Biochemist: Which surface does this minibinder cover? Its target is a bacterial nucleotidyltransferase domain-containing protein.

Target: MPKATPKFDFTRIDRRTARVTPALIAAVRDRIIEHLRPEKIILFGSRAKGRATPASDIDLMLVLNNNHPLSGVKQRDRFGAVLDLFRYRSFGLDAIVLTDAEVEKIRRENEGEWDLMLEILEEGKIIYDNCQSENKRAPSTTRARMVSQG

Starting binder: SDEDLSEEERERLFAEDFERFMRIARKMAEEAKARGEKGLRGGIPFDPNNERFKRFVFEQFRRLQGYAPDDEFALRQAQRNWDALRRQ

Predicted structure:
């Protein structure tokens, strides 16, 4: 019997979250989806490449729709909005938050040089993509989501 | 917005933004080195004392944060923060 994903309460201090596990990363992802509704979440850094230690940060890039409320604010405030979801966290969390238009601008203006944002976009591990979630649609079941092998 | 902040607060926020960016950039450079890469395309080494590398990193940072390429505040603060990192 596969074990249920542990429930994490990011609004309270929980010393168990000091150790970053796949279950914690999934819980972080799910809370971001619930509260910020990004188009895409990309894991990067050592965790995406399989070289992380338990102490390694969770490094995320979020891609937002151009109409998102955070689209008009500075990177610092976007990052703060992500951190506010995890106020009592005991794990390291970094986030870069771009809009679709900003991603498009980066691609358009790149002239073949290495670019940090493009590296994350192209080599990072996509852990959520709203477009693929919509395309996976068997509209059939809330129950299928709840009983899926995860 | 930043327009309403004292110069000291703007400098502090810049330093925090710069430090966070450098943390991310270093992680990505370390991953590239682990893959066997010796530098950036065009022969720029992964070397924080190399002027081409420093200029490249600043360009990435300023674009992400929304500074113009000739923003005097950003240029001055980037140099100060780079020098502080080097002393560590």
């Amino acid at each position: 019997m596969p074990k249920a994903t542990p429930k994490f309460d990011f609004t309270r201090i929980d010393r168990r979250t000091a150790r970053v596990t796949p279950a914690l990363i999934a819980a972080v992802r799910d809370r971001i989806i619930e509260h910020l509704r990004p188009e895409k979440i990309i894991l990067f850094g050592s965790r995406a490449k399989g070289r992380a230690t338990p102490a390694s940060d969770i490094d995320l890039m979020l891609v937002l729709n151009n109409n998102h409320p955070l689209s008009g604010v500075k990177q610092r405030d976007r990052f703060g909005a992500v951190l506010d979801l995890f106020r009592y966290r005991s794990f390291g969390l970094d986030a870069i938050v771009l809009t679709d238009a900003e991603v498009e601008k980066i691609r358009r203006e790149n002239e073949g040089e290495w670019d940090l944002m493009l590296e994350i976009l192209e080599e990072g591990k996509i852990i959520y993509d709203n477009c693929q979630s919509e395309n996976k649609r068997a509209p059939s079941t809330t129950r299928a989501r709840m009983v899926s092998q995860g | 917005s930043d327009e309403d902040l004292s110069e000291e607060e703007r400098e502090r926020l810049f330093a925090e933004d710069f430090e966070r960016f450098m943390r991310i950039a270093r992680k990505m450079a370390e991953e590239a080195k682990a893959r066997g890469e010796k530098g950036l395309r065009g022969g720029i080494p992964f070397d924080p004392n190399n002027e081409r590398f420093k200029r490249f990193v600043f360009e990435q940072f300023r674009r992400l944060q929304g500074y113009a390429p000739d923003d005097e505040f950003a240029l001055r603060q980037a140099q100060r923060n780079w020098d502080a990192l080097r002393r560590q």

Structural biologist: Two binder helices cover a hydrophobic patch, including target F44, I96, W114 and L116, with charged edges. All structures and binding changes here come from computer predictions, not experiments.

Biochemist: With that binder as the baseline, what about E to A at position 19, R to Q at 20, R to E at 26 and E to A at 30?

Structural biologist: Predicted affinity holds steady. Glutamine keeps arginine's contacts with target F79 and the A95 backbone; the other positions make no lasting contact.

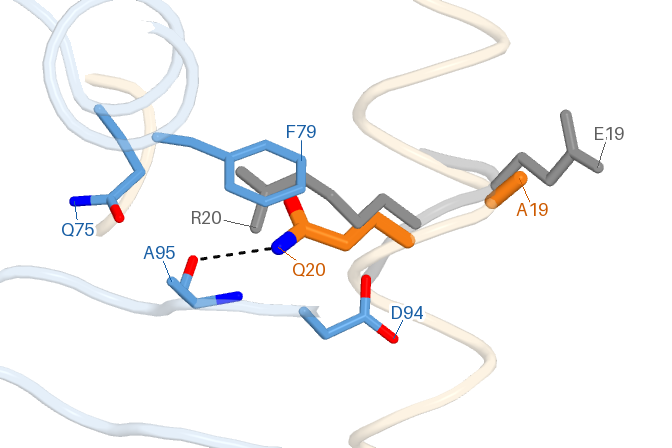
R to Q at position 20 and E to A at 19, with old side chains gray, new ones orange and target F79 and A95 blue. Throughout, dashed lines are the polar contacts of just the one model drawn; some don't hold up in repeat predictions, and the text doesn't count them.

Biochemist: D to E at position 17, R to S at 20, F to L at 21 and L to K at 64?

Structural biologist: This mutant ranks far lower, with no reliable placement. Lysine may suit target Q75 and M117 poorly compared with leucine, but all four swaps alter interface residues.

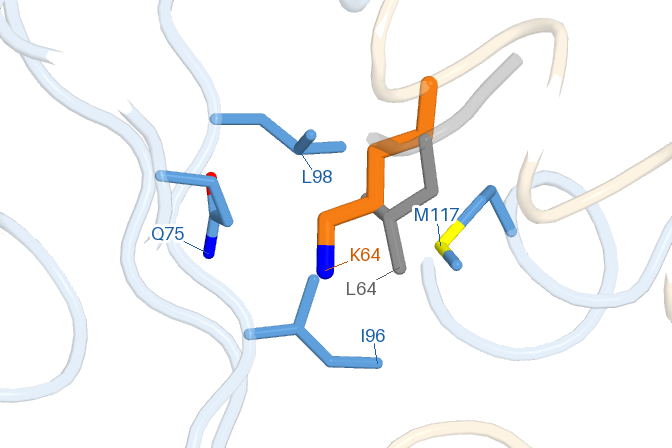
L to K at position 64, near target Q75 and M117.

Biochemist: L to A at position 13, R to Y at 20, Q to N at 60 and L to E at 64?

Structural biologist: Predicted affinity falls steeply, and the pose is uncertain. Shorter side chains might lose binder L13's contact with target R76 and binder Q60's hydrogen bond to the target L116 backbone.

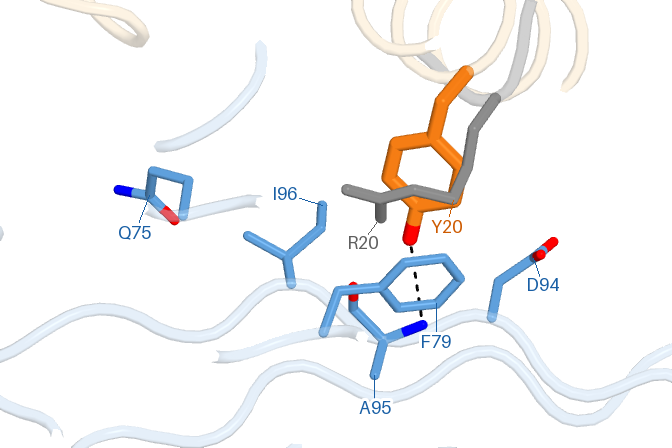
R to Y at position 20, near target F79 and A95.

Biochemist: A to F at position 29 and E to R at 59?

Structural biologist: The pair is expected to help, and makes the new baseline. Neither position had a lasting contact; now phenylalanine meets target W114 and arginine pairs with target E113. Either could be responsible.

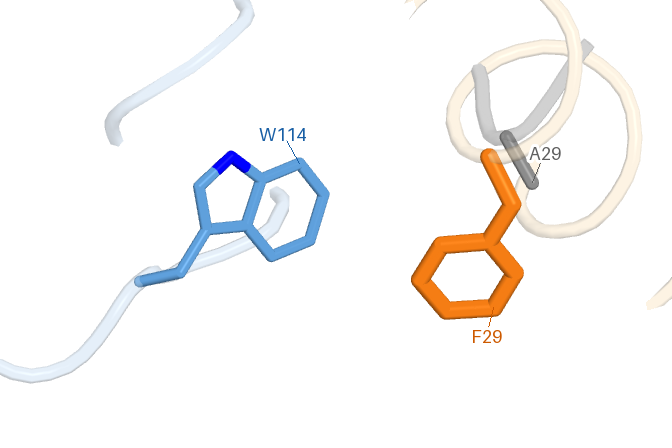
A to F at position 29, near target W114.

Biochemist: D to W at position 2, M to N at 28, R to K at 35 and R to F at 63?

Structural biologist: It is predicted to bind far more weakly, without a dependable pose. Binder M28 nestles against target F44, L116 and I120, where polar asparagine probably fits badly. Salt bridges to target R76 and D115 are also forfeited.

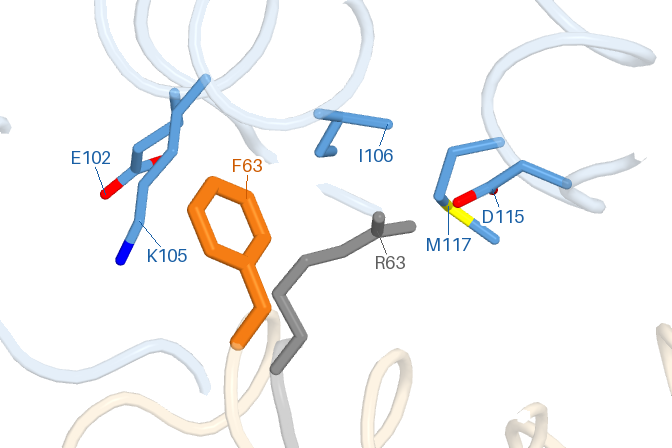
R to F at position 63, near target I106 and D115.

Biochemist: I to V at position 24 and F to W at 29?

Structural biologist: Predicted affinity falls. Tryptophan still meets target W114, but the shorter valine loses target I96, possibly loosening the fit.

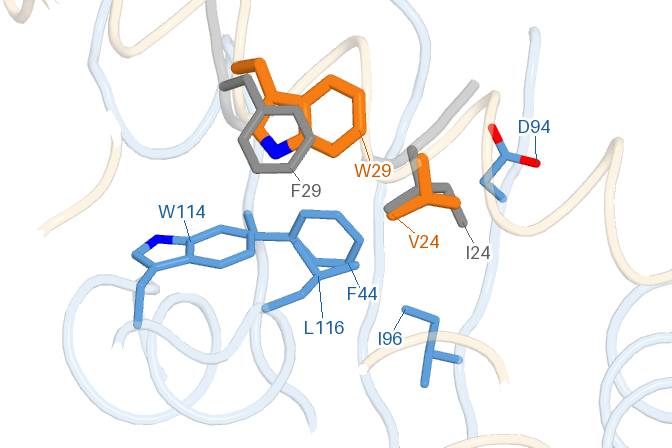
I to V at position 24 and F to W at 29, near target I96 and W114.

Biochemist: I to P at position 24 and Q to F at 60?

Structural biologist: These are expected to hurt badly, and the binder's placement becomes unclear. Proline probably distorts the first helix, and phenylalanine cannot supply glutamine's hydrogen bond.

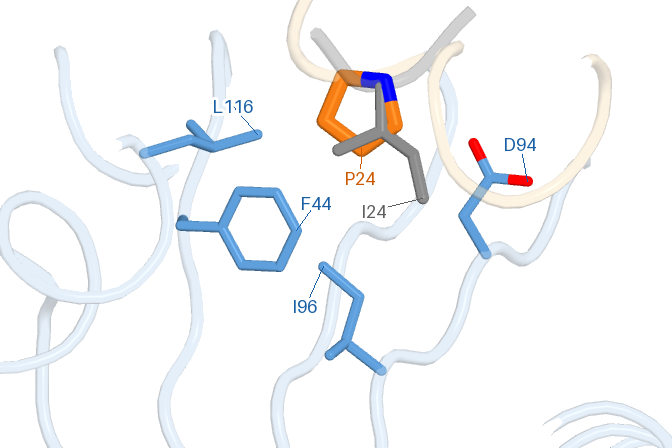
I to P at position 24, near target F44 and I96.

Biochemist: D to W at position 17, K to N at 27, L to N at 40 and R to N at 41?

Structural biologist: It ranks much lower. Tryptophan finds contacts, but apparently not enough to offset lost salt bridges: binder D17's to target R76, and binder K27's to target D57, D59 and D94. Position 40 also leaves target W114.

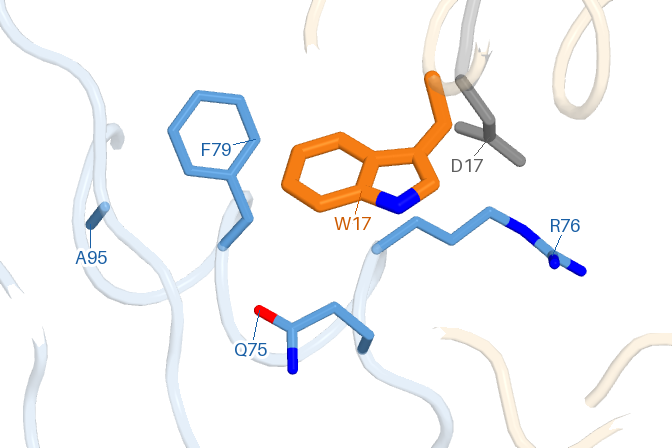
D to W at position 17, near target Q75, R76 and F79.

Biochemist: F to M at position 21 and L to H at 40?

Structural biologist: They are expected to reduce affinity. The positions lose hold of target L116 and W114 respectively, suggesting that hydrophobic coverage matters.

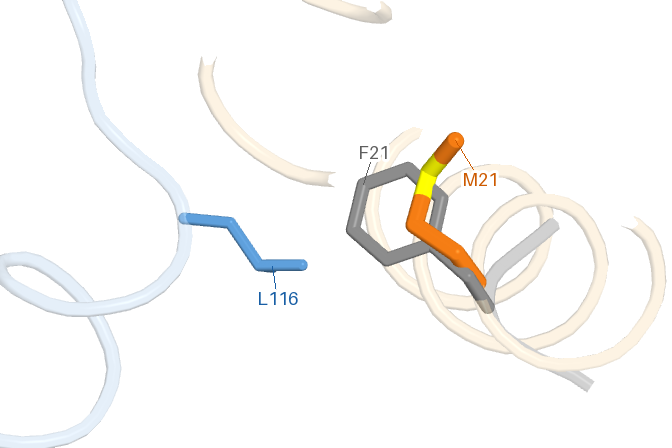
F to M at position 21, near target L116.

Biochemist: A to R at position 32, K to G at 38, G to Y at 42 and F to L at 56?

Structural biologist: Predicted affinity rises, so this becomes the baseline. Arginine adds a salt bridge to target E123, tyrosine covers target G112 through W114, and leucine touches target E113 as well as W114. Position 38 stays out of contact.

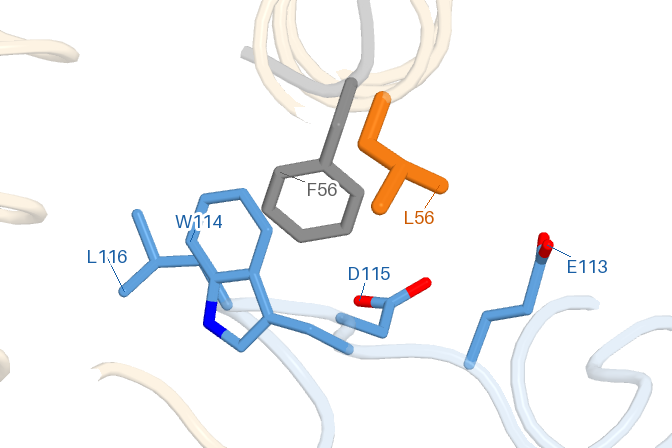
F to L at position 56, near target E113 and W114.

Biochemist: R to A at position 32 and Y to G at 42?

Structural biologist: The ranking barely moves, although both positions lose their contacts. That points to the other two swaps for the preceding gain, more plausibly binder L56, which touches the target. The baseline keeps R32 and Y42.

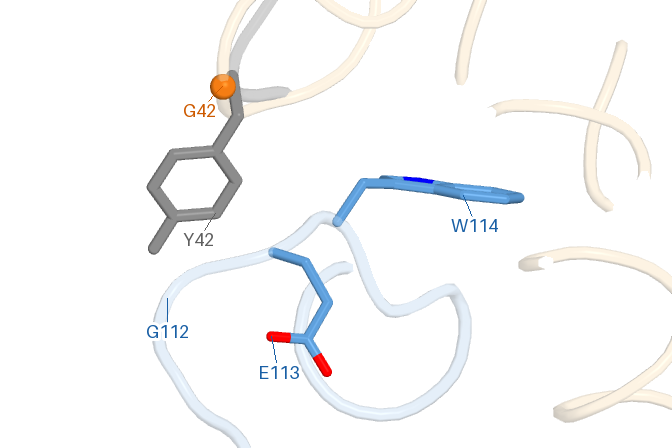
Y to G at position 42, near target G112, E113 and W114.

Biochemist: F to W at position 21 and L to F at 56?

Structural biologist: Predicted affinity falls sharply. Both larger side chains touch target L116, but binder R32 and R41 lose contacts, so extra bulk may shift the fit.

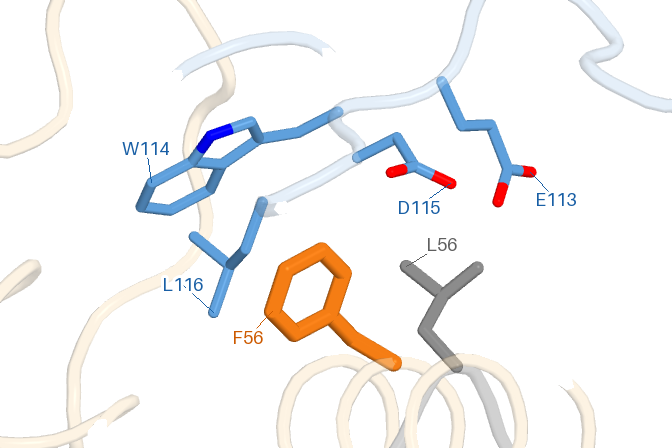
L to F at position 56, near target W114 and L116.

Biochemist: F to M at position 21, R to F at 35, F to Y at 53 and L to V at 64?

Structural biologist: This mutant ranks far lower. Methionine only grazes target L116, and position 35 loses its salt bridge to target E123; either may matter. Positions 53 and 64 keep their partners.

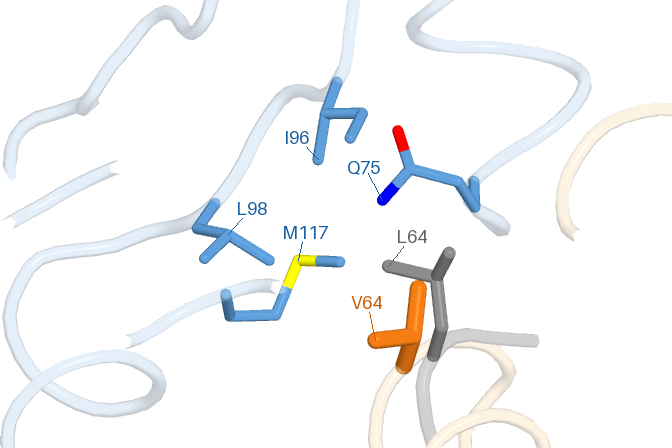
L to V at position 64, near target Q75 and M117.

Biochemist: K to R at position 27 and Y to F at 42?

Structural biologist: Expected affinity is about unchanged, and the baseline stays. Arginine bridges the same target aspartates, and phenylalanine covers the same loop, so the hydroxyl seems dispensable.

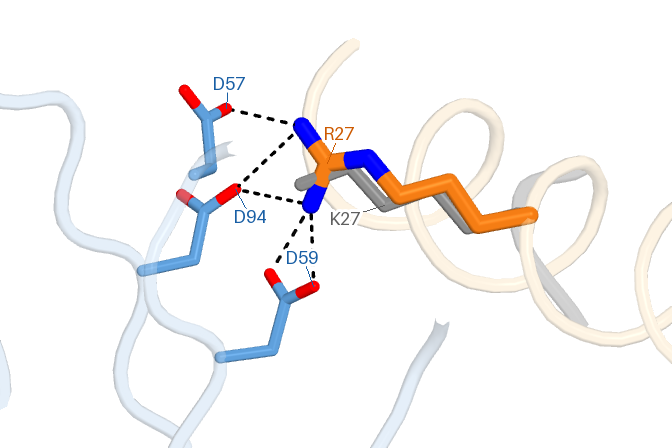
K to R at position 27, near target D57, D59 and D94.

Biochemist: R to I at position 20, E to R at 31, L to F at 56 and Q to L at 65?

Structural biologist: Together they are expected to reduce affinity greatly. The charge reversal removes a salt bridge to target R51, and isoleucine loses the hydrogen bond to target A95. Phenylalanine at 56 may contribute too.

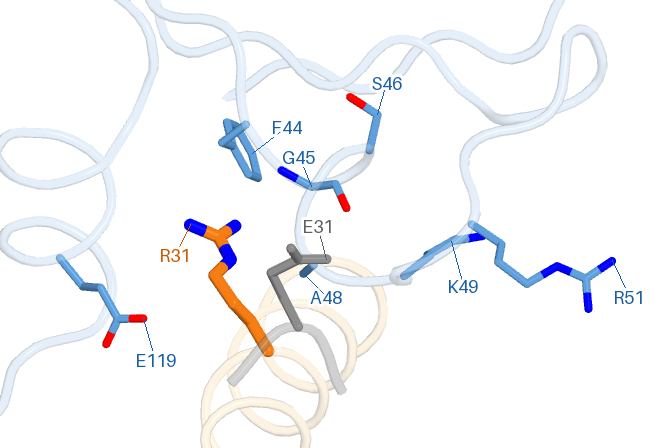
E to R at position 31, near target K49, R51 and E119.

Biochemist: F to Y at position 21 and Q to T at 60?

Structural biologist: It is predicted to bind more weakly. Tyrosine retains target L116, but threonine bonds to target D115 instead of the W114 and L116 backbone, perhaps lacking glutamine's reach.

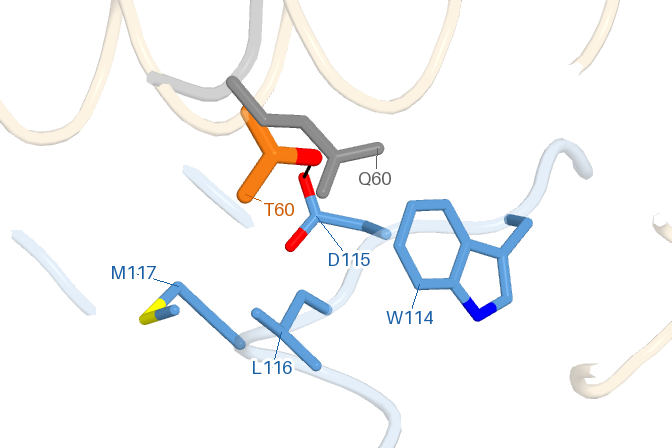
Q to T at position 60, near target W114, D115 and L116.

Biochemist: R to A at position 32 and L to N at 56?

Structural biologist: This ranks lower. Alanine loses the bridge to target E123 but is tolerated in an earlier mutant, so suspicion falls on asparagine, which trades packing against target E113 and W114 for a backbone hydrogen bond.

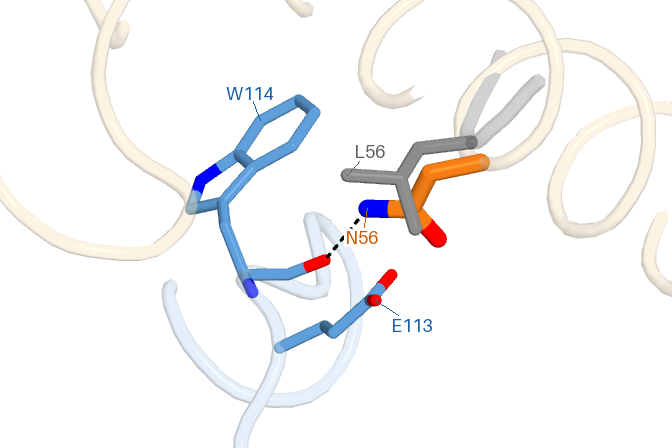
L to N at position 56, near target E113 and W114.

Biochemist: R to H at position 20, K to Y at 27, R to K at 55 and L to Y at 56?

Structural biologist: Predicted affinity falls a long way. Positions 20 and 56 keep their partners, but 27 abandons the target aspartates for target F44 and G45, and 55 loses target E113. Lost charge pairing is a plausible cause.

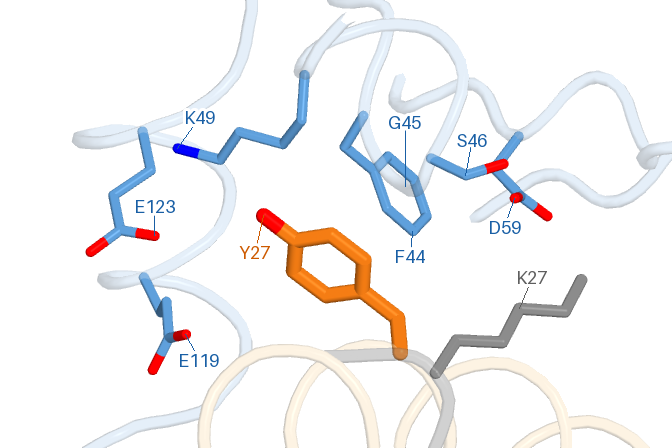
K to Y at position 27, near target F44, G45 and D59.

Biochemist: Which design ranks highest overall?

Structural biologist: The current baseline, predicted to bind far more tightly than the start, with a confidently modelled interface. It carries A to F at position 29, A to R at 32, K to G at 38, G to Y at 42, F to L at 56 and E to R at 59.

Final binder: SDEDLSEEERERLFAEDFERFMRIARKMFEERKARGEGGLRYGIPFDPNNERFKRLVFRQFRRLQGYAPDDEFALRQAQRNWDALRRQ

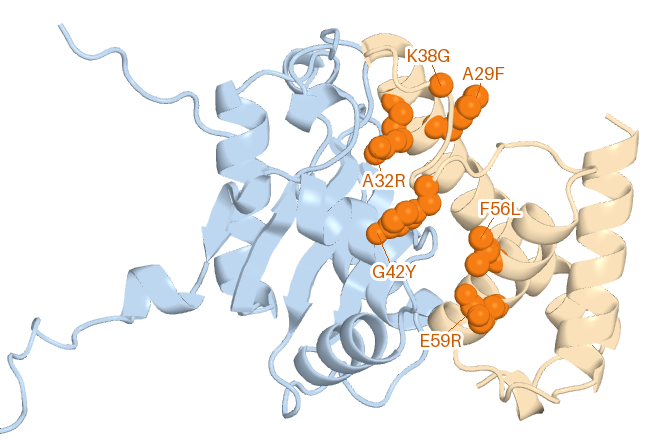
The final complex, with the target pale blue, the binder pale orange and side chains that differ from the start as orange spheres.

Biochemist: So what does this target want?

Structural biologist: The predictions favor a hydrophobic center, with binder F21, I24 and M28 over target F44, I96 and L116, and binder L64 against target M117. Around target W114, they favor leucines at binder positions 40 and 56, and glutamine at 60 for backbone hydrogen bonds. They also favor matched charges: lysine or arginine at 27 for the target aspartates, acids at 17 and 31 for target R76 and R51, and arginines near target E113.

Because swaps come in groups, these preferences are inferences. They argue against proline in the first helix, polar residues in the hydrophobic center, extra bulk at 21 and 56, and giving up those matched charges.